# Reading a minibinder's interface with a DUF6907 protein

Our target is a DUF6907 domain-containing protein from Streptomyces: MSTDANLRPSGPIVPAYTEATLNLLPAQPTAKQHPEHVEPRTWSFVASPSGELITVTCMDGCNLSHDSDIETPSYPEDIWCQNVGDQVTLPVNDSGQPEEVAILRWTIGVRPWDGRLSNRVPTACVEVMEDAWIEDLDPDAFAQVIATLEERVRGMRAAHAELLRVRAEYIARCQA

We start from this 72-residue minibinder: MRERVAEFLDANLPGDRRQMIDALMRARAMSFGASPADRRFIHDYAKRRIKEDHPGEYQSPETRNLLHRLRR

Structure prediction before any mutation:
Amino acid sequence: MSTDANLRPSGPIVPAYTEATLNLLPAQPTAKQHPEHVEPRTWSFVASPSGELITVTCMDGCNLSHDSDIETPSYPEDIWCQNVGDQVTLPVNDSGQPEEVAILRWTIGVRPWDGRLSNRVPTACVEVMEDAWIEDLDPDAFAQVIATLEERVRGMRAAHAELLRVRAEYIARCQA
Amino acid sequence: MRERVAEFLDANLPGDRRQMIDALMRARAMSFGASPADRRFIHDYAKRRIKEDHPGEYQSPETRNLLHRLRR
Repeated sequence: MSTDANLRPSGPIVPAYTEATLNLLPAQPTAKQHPEHVEPRTWSFVASPSGELITVTCMDGCNLSHDSDIETPSYPEDIWCQNVGDQVTLPVNDSGQPEEVAILRWTIGVRPWDGRLSNRVPTACVEVMEDAWIEDLDPDAFAQVIATLEERVRGMRAAHAELLRVRAEYIARCQA
Repeated sequence: MRERVAEFLDANLPGDRRQMIDALMRARAMSFGASPADRRFIHDYAKRRIKEDHPGEYQSPETRNLLHRLRR
């Protein structure tokens, strides 16, 4: 029986977004999903150019190894503790084939010896797309970025409803 | 200066992961204090080479951190 349907085969995004769209209710806060518990780490590096041994305690939540700085002399202003967020991707296909492109990867980090004092306390960064960074976000600025994104998603939900309507109208007209 | 660092990266980025890390750390030292334009060029050049020579490493947070230093 030919019920191997004209279901449009879709990339990983379509099934996931279809499921997510149908179930988009405010989720209860998820209990922490950290299979690994990360404790603050104390480590040392040799500072360039002084040669001084400097001891660092990581920012709470830092998930970087710092191995390169431990093994090779580094400039103090280059030290950057970060809690790097999980990667989410979208299949960008304007070059012909879908390529998964990371979007909106956030980090919370601190550069304890940065030239700017404001960077010596934790701030957020958001990589909107490759090499498109919003850096040095204090909590209020980070909240503003989030609010902008929420408004944009609301617009996209409205556009999705319109797509469903227009598509159904068009298909019905073409089959008549 | 940008040319000298680019030649260094051409010679030293190919190889294993440790060689990649060492080359990026050395490129940072060679370009410390460079003009903003030179730092941007070196960053863009290193990024392109990493995507070619080490595509599996480009997304790691550690590699991206090392690349980001080149631009600062």

The site is largely acidic, with target Asp69, Glu77, Asp78, Asp114, Glu130 and Asp131 alongside aromatic Tyr75, Trp80 and Trp133 and basic Arg105 and Arg111. Nothing here is measured in a lab: structures and outcomes alike are computed. Substitutions are always in the binder, and we compare each mutant with the best design so far, the parent.

## Arg18Tyr, Arg28Phe and Asn65Asp

Arg18 and Arg28 form salt bridges with target Glu71 and Asp78, while Asn65 lies against target Trp80. Checked in silico, this looks like a major downgrade. No reliable pose emerges. Removing two positive charges and adding a negative one probably suits this acidic surface poorly.

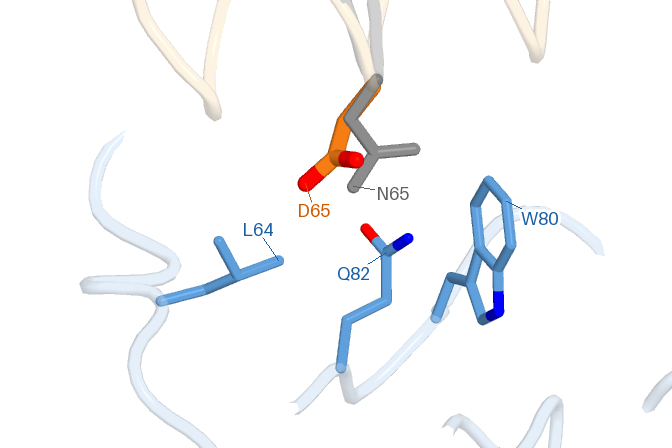
Asn65Asp overlaid on the parent's pose near target Trp80 and Gln82, with the old side chain gray, the new one orange and target residues blue. In every panel, a dashed line is a polar contact in that particular model; the text counts only contacts that most of the models share.

## Met25Tyr

Met25, in helix 2, rests on target Ser68 and Thr72. The mutant's predicted binding surpasses the parent's, so we carry it forward. Tyrosine keeps that packing and adds hydrogen bonds to target Asp69 and the backbone of Ser68 and Asp69. A ring tipped with a hydroxyl seems to use this polar patch more fully than methionine can.

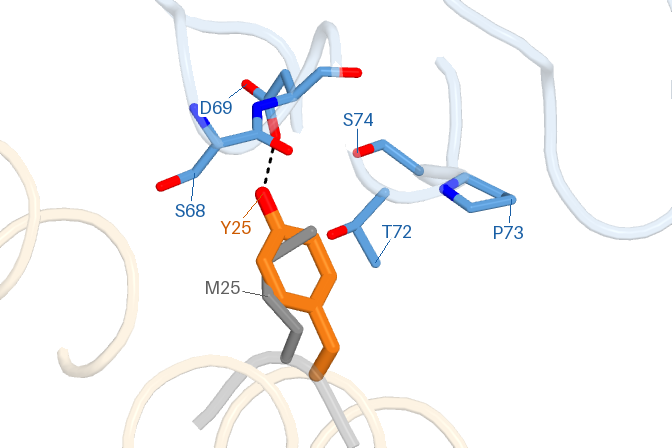
Met25Tyr beside target Ser68, Asp69 and Thr72.

## Arg18His and Phe32Ile

Arg18 pairs with target Glu71 and hydrogen-bonds to Thr72; Phe32 covers target Tyr75 and Glu77. The computed call on binding is unfavorable. His18 finds no lasting partner, and Ile32 retains only Tyr75. Both are shorter, and either loss of reach could be responsible.

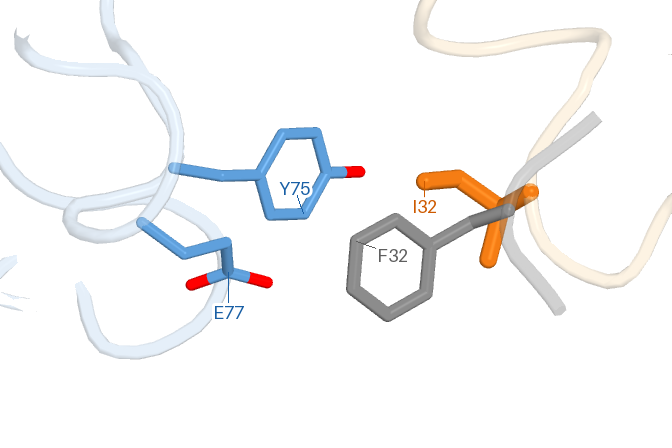
Phe32Ile with target Tyr75 and Glu77.

## Tyr58Lys and Arg72Asp

Tyr58 packs against and hydrogen-bonds to target Glu130. Arg72, the binder's last residue, engages target Asp114, Arg111 and the Glu77 backbone. In predicted binding, the advantage goes to the parent. Lys58 pairs with Glu130 and Asp72 with Arg111, but binder Lys51 loses its bridge to Glu130, and the Asp114 link disappears. The new salt bridges apparently come at the expense of existing ones.

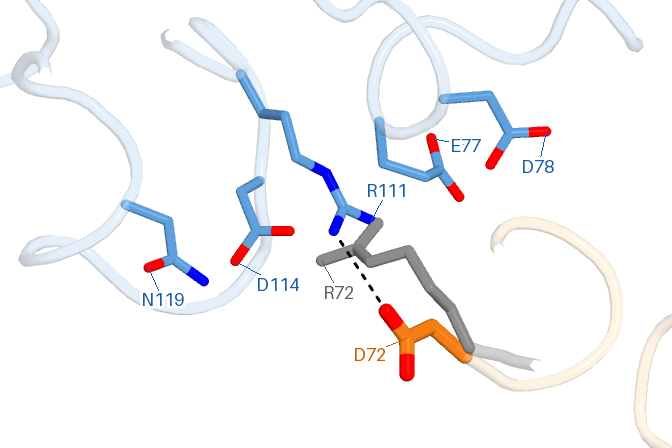
Arg72Asp among target Glu77, Asp78, Arg111 and Asp114.

## Arg69Tyr and Arg72Gln

Arg69 forms a salt bridge with target Asp69 and touches Asp78, while Arg72 pairs with target Asp114. Association is predicted to be disfavored relative to the parent. Both new residues reach target Trp80, but the pose moves and binder Tyr25 loses its hydrogen bonds. The arginines may help hold the binder in register.

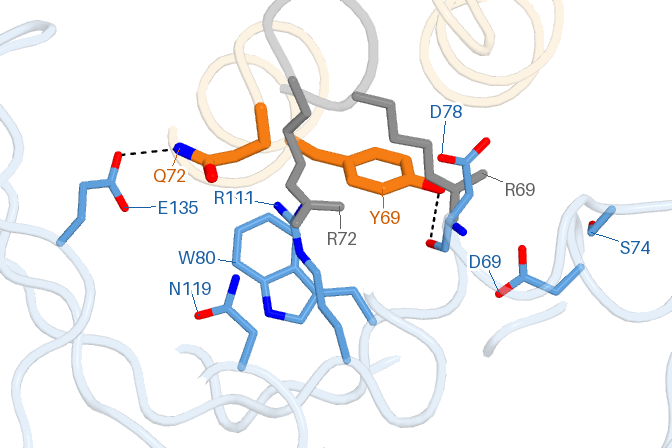
Arg69Tyr and Arg72Gln near target Asp69, Asp78, Trp80 and Arg111.

## Lys51His and Arg72Trp

Lys51 and Arg72 form salt bridges with target Glu130 and Asp114, respectively. In silico, the mutant looks like a severe downgrade. The model cannot place it with confidence, plausibly because two separate acidic patches lose a positive partner at once.

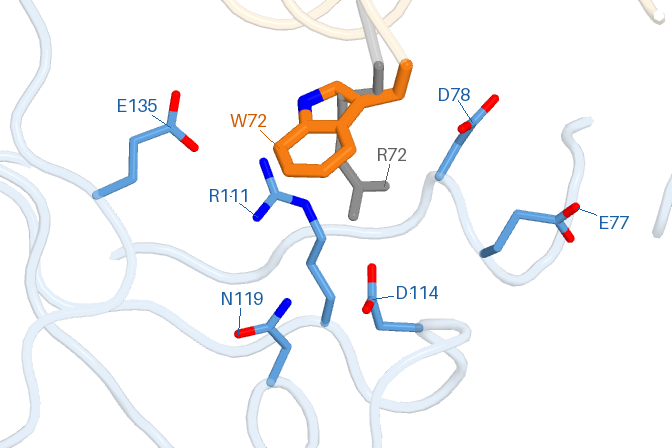
Arg72Trp overlaid on the parent's pose near target Arg111 and Asp114.

## Ile21Pro and Ala29Val

These helix 2 residues only graze the target, Ile21 at Ser68 and Ala29 at Tyr75. Predicted binding trails the parent's. Pro21 packs against Ser68 and Val29 adds little, while binder Tyr25 leaves its backbone partners for target Ser48 and Pro73. Proline lacks the amide hydrogen a helix relies on, so it may distort this one.

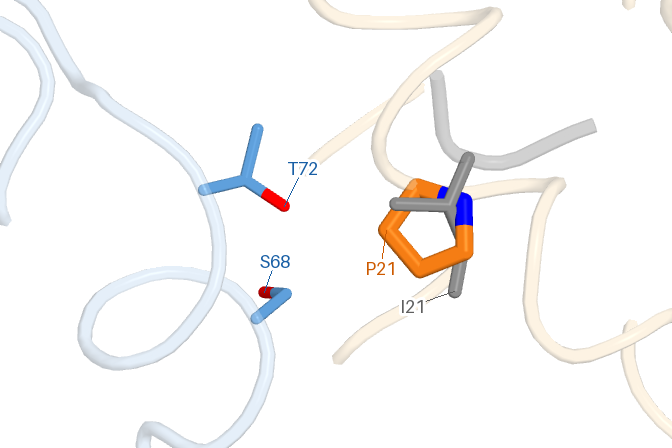
Ile21Pro beside target Ser68 and Thr72.

## Asn65Ser

Asn65, in helix 4, sits against target Trp80 and hydrogen-bonds to Gln82. The computed verdict is strongly unfavorable, and no dependable pose remains. This single substitution shows how sensitive the position is. Serine is probably too short to do both of asparagine's jobs.

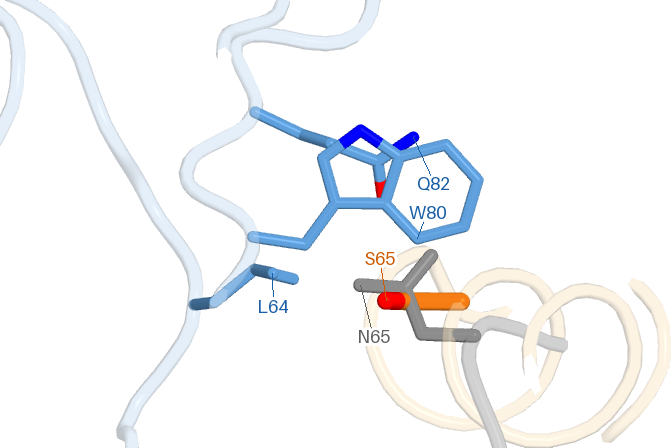
Asn65Ser near target Leu64, Trp80 and Gln82.

## Pro61Ile

Pro61, early in helix 4, touches target Val84. Between mutant and parent, predicted binding is a tie, and we keep the parent. Isoleucine also rests on Val84, so one nonpolar contact seems simply to replace another. A new hydrogen bond from binder Glu62 to target Ser68 brings no evident benefit.

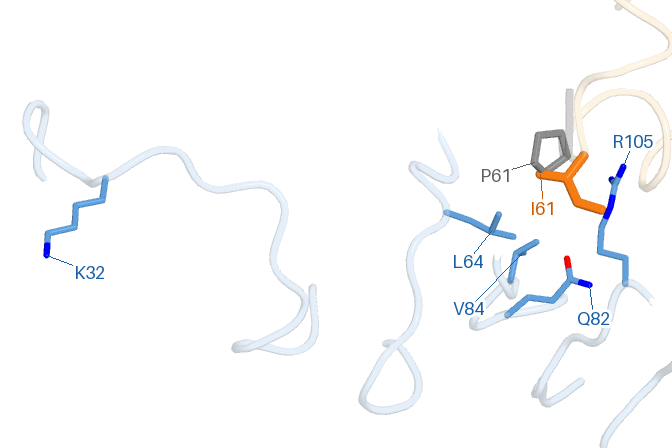
Pro61Ile near target Val84 and Arg105.

## Phe32Tyr and His68Asn

Phe32 lies on target Tyr75 and Glu77, and His68 on target Trp80. The modelled association is favored over the parent's, and both substitutions stay. Tyr32 keeps the Tyr75 contact and hydrogen-bonds to Glu77, while Asn68 only brushes target Trp80 and Arg111. The added hydroxyl is a tempting explanation, but neither substitution is tested alone.

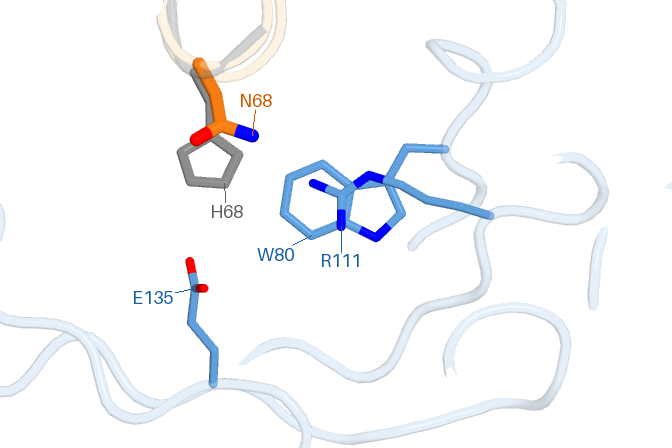
His68Asn near target Trp80, Arg111 and Glu135.

## Arg64Asp and Arg72Asn

Arg64 forms salt bridges with target Glu127 and Asp131, and Arg72 with target Asp114. The in silico check points to a large downgrade. Asp64 pairs with target Arg105, Asn72 hardly makes contact, and the binder shifts, loosening Tyr58 from target Glu130 and Asp131. Losing the terminal arginine's grip, or placing an acid near other acids, could explain it.

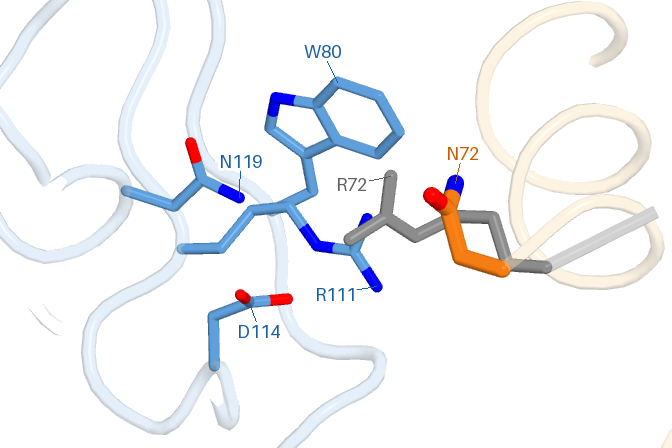
Arg72Asn near target Trp80, Arg111 and Asp114.

## Ala29Asp and Pro61Ile

Ala29 skims target Tyr75, and Pro61 touches target Val84. Binding is predicted to exceed the parent's, making this our new parent. Asp29 hydrogen-bonds to Tyr75, and Ile61 now spans target Val84, Arg105 and Trp133. Pro61Ile alone was neutral, which suggests a role for Asp29, but the background has changed and the broader packing may contribute too.

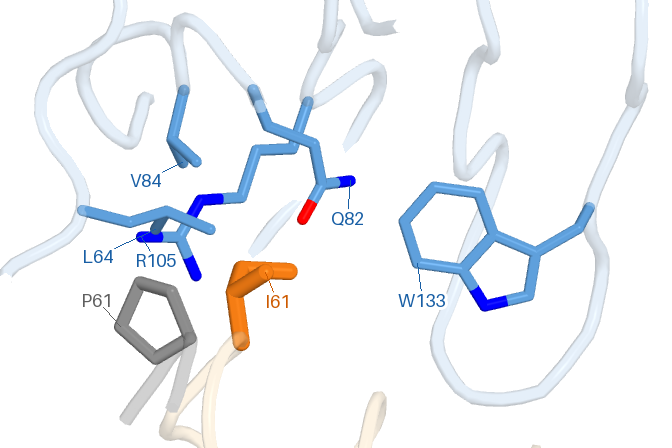
Pro61Ile with target Val84, Arg105 and Trp133.

## Ile61Phe, Asn65Asp and Leu70Ile

Ile61 contacts target Val84, Arg105 and Trp133; Asn65 contacts target Trp80 and Gln82; Leu70 has no regular partner. The predicted effect on binding is unfavorable. Phe61 additionally reaches target Thr107, and Ile70 remains unengaged. Asp65 keeps Trp80 but loses the Gln82 hydrogen bond, perhaps because a carboxylate cannot donate one as an amide can. That may outweigh the extra packing.

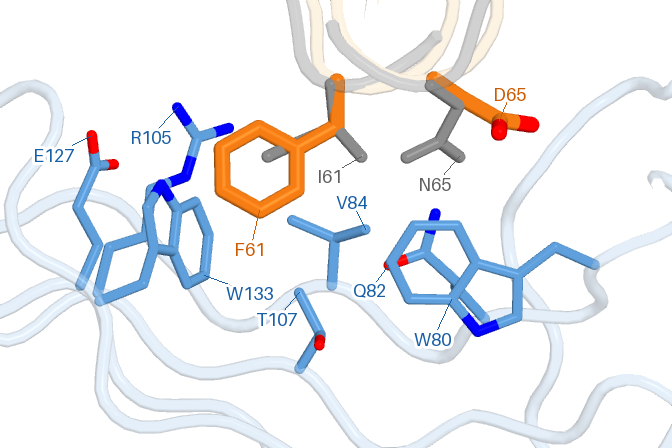
Ile61Phe and Asn65Asp with target Trp80, Gln82, Val84, Thr107 and Trp133.

## Arg28Tyr and Asn65Thr

Arg28 lies along target Tyr75 and pairs with Asp78, while Asn65 holds target Trp80 and Gln82. The parent has a wide advantage in predicted binding. No credible pose is found. The serine result makes losing the amide at 65 a likely cause, though the missing charge at 28 may also matter.

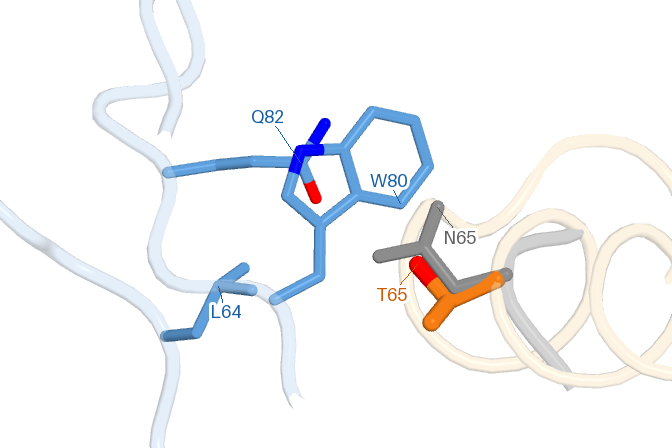
Asn65Thr overlaid on the parent's pose near target Trp80 and Gln82.

## Asp22Ala, Gln59Ser and Arg64Gln

Asp22 has no consistent partner. Gln59 hydrogen-bonds to target Glu130 and, through a backbone bond, to Arg105; Arg64 pairs with target Glu127 and Asp131. Association is predicted to be favored over the parent, so all three go forward.

Ala22 stays out of contact, Ser59 keeps the Arg105 bond, Gln64 grazes target Trp133, and binder Asn68 gains a hydrogen bond to target Arg111. These contacts don't readily explain the gain, but Arg64's salt bridges appear dispensable.

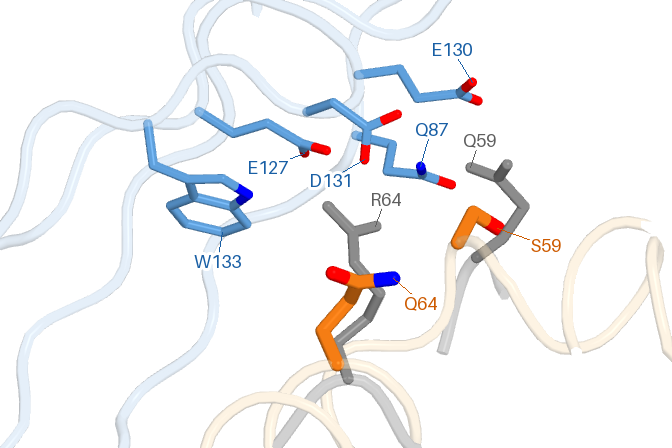
Gln59Ser and Arg64Gln near target Glu127, Glu130, Asp131 and Trp133.

## Tyr32Ser and Arg71Glu

Tyr32 covers target Tyr75 and hydrogen-bonds to Glu77, while Arg71 pairs with target Glu135. Computationally, this looks like a steep downgrade. Ser32 loses touch with the target, and in a displaced pose Glu71 meets target Leu64 and Ser65. The missing ring and repulsion from Glu135 are both plausible causes.

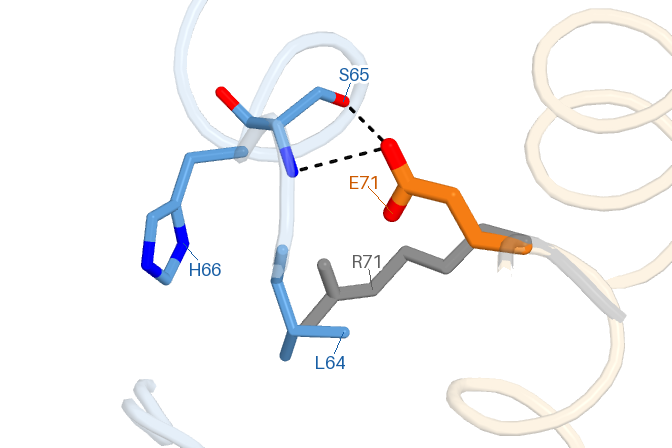
Arg71Glu near target Leu64, Ser65 and His66, with the parent binder overlaid on the new pose.

## Tyr32Phe and Arg69His

Tyr32 engages target Tyr75 and Glu77; Arg69 pairs with target Asp69 and hydrogen-bonds to the Asp78 backbone. Predicted binding falls far behind the parent's. Phe32 and His69 retain only packing, on Tyr75 and Asp78 respectively. Since earlier parents managed with Phe32, I suspect the arginine is the greater loss.

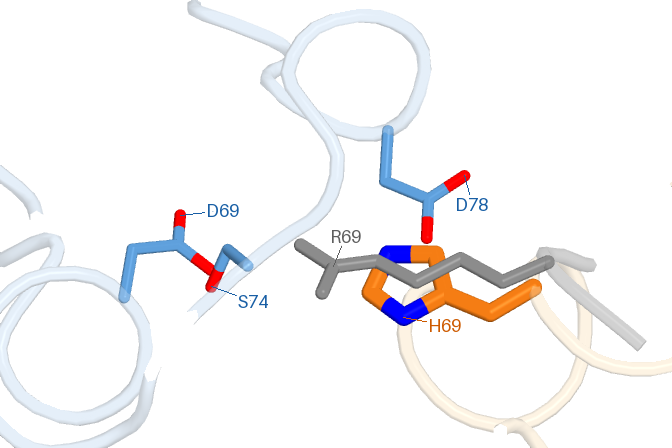
Arg69His near target Asp69, Ser74 and Asp78.

## Tyr25His and Asp29Ser

Tyr25 packs against target Ser68 and Thr72 and hydrogen-bonds to Asp69 and the nearby backbone; Asp29 bonds to target Tyr75. The computed assessment is unfavorable. His25 keeps the packing and bonds to Ser68 but misses Asp69, while Ser29 scarcely reaches Tyr75. Both may be too short for their former partners.

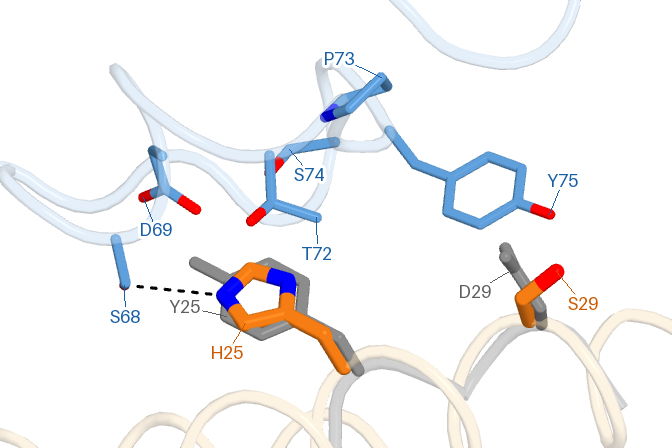
Tyr25His and Asp29Ser with target Ser68, Asp69, Thr72 and Tyr75.

## What this target wants

The best design carries Asp22Ala, Met25Tyr, Ala29Asp, Phe32Tyr, Gln59Ser, Pro61Ile, Arg64Gln and His68Asn. It is predicted to bind far better than the start, with a confidently modelled interface.

Its sequence is: MRERVAEFLDANLPGDRRQMIAALYRARDMSYGASPADRRFIHDYAKRRIKEDHPGEYSSIETQNLLNRLRR

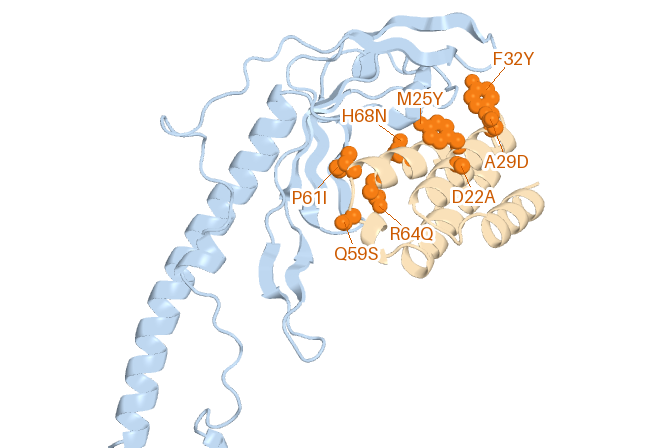
The final complex, with the target pale blue, the binder pale orange and side chains differing from the start as orange spheres.

The predictions favor side chains that both pack and hydrogen-bond. The firmest evidence, from single substitutions, supports binder Tyr25 against target Ser68, Asp69 and Thr72, and binder Asn65 against target Trp80 and Gln82. Combined substitutions also support binder Tyr32 and a hydrogen-bonding Asp29 around target Tyr75 and Glu77. Binder position 61 accommodates a nonpolar isoleucine over target Val84, and binder Tyr58 lies on target Glu130 and Asp131.

They also favor long, positive side chains facing the target's acids: binder Arg28 at Asp78, Arg69 at Asp69, Arg71 at Glu135, Arg72 at Asp78 and Asp114, and Lys47 and Lys51 around Glu130 and Asp131. Every mutant replacing Arg28, Lys51, Arg69, Arg71 or Arg72 fares worse, although always with other substitutions present. Binder position 64 can do without its charge.

The predictions argue against reversing those charges, replacing Asn65, shortening the tyrosines at 25 and 32, or putting proline inside helix 2. New contacts often fail to pay for the ones they displace.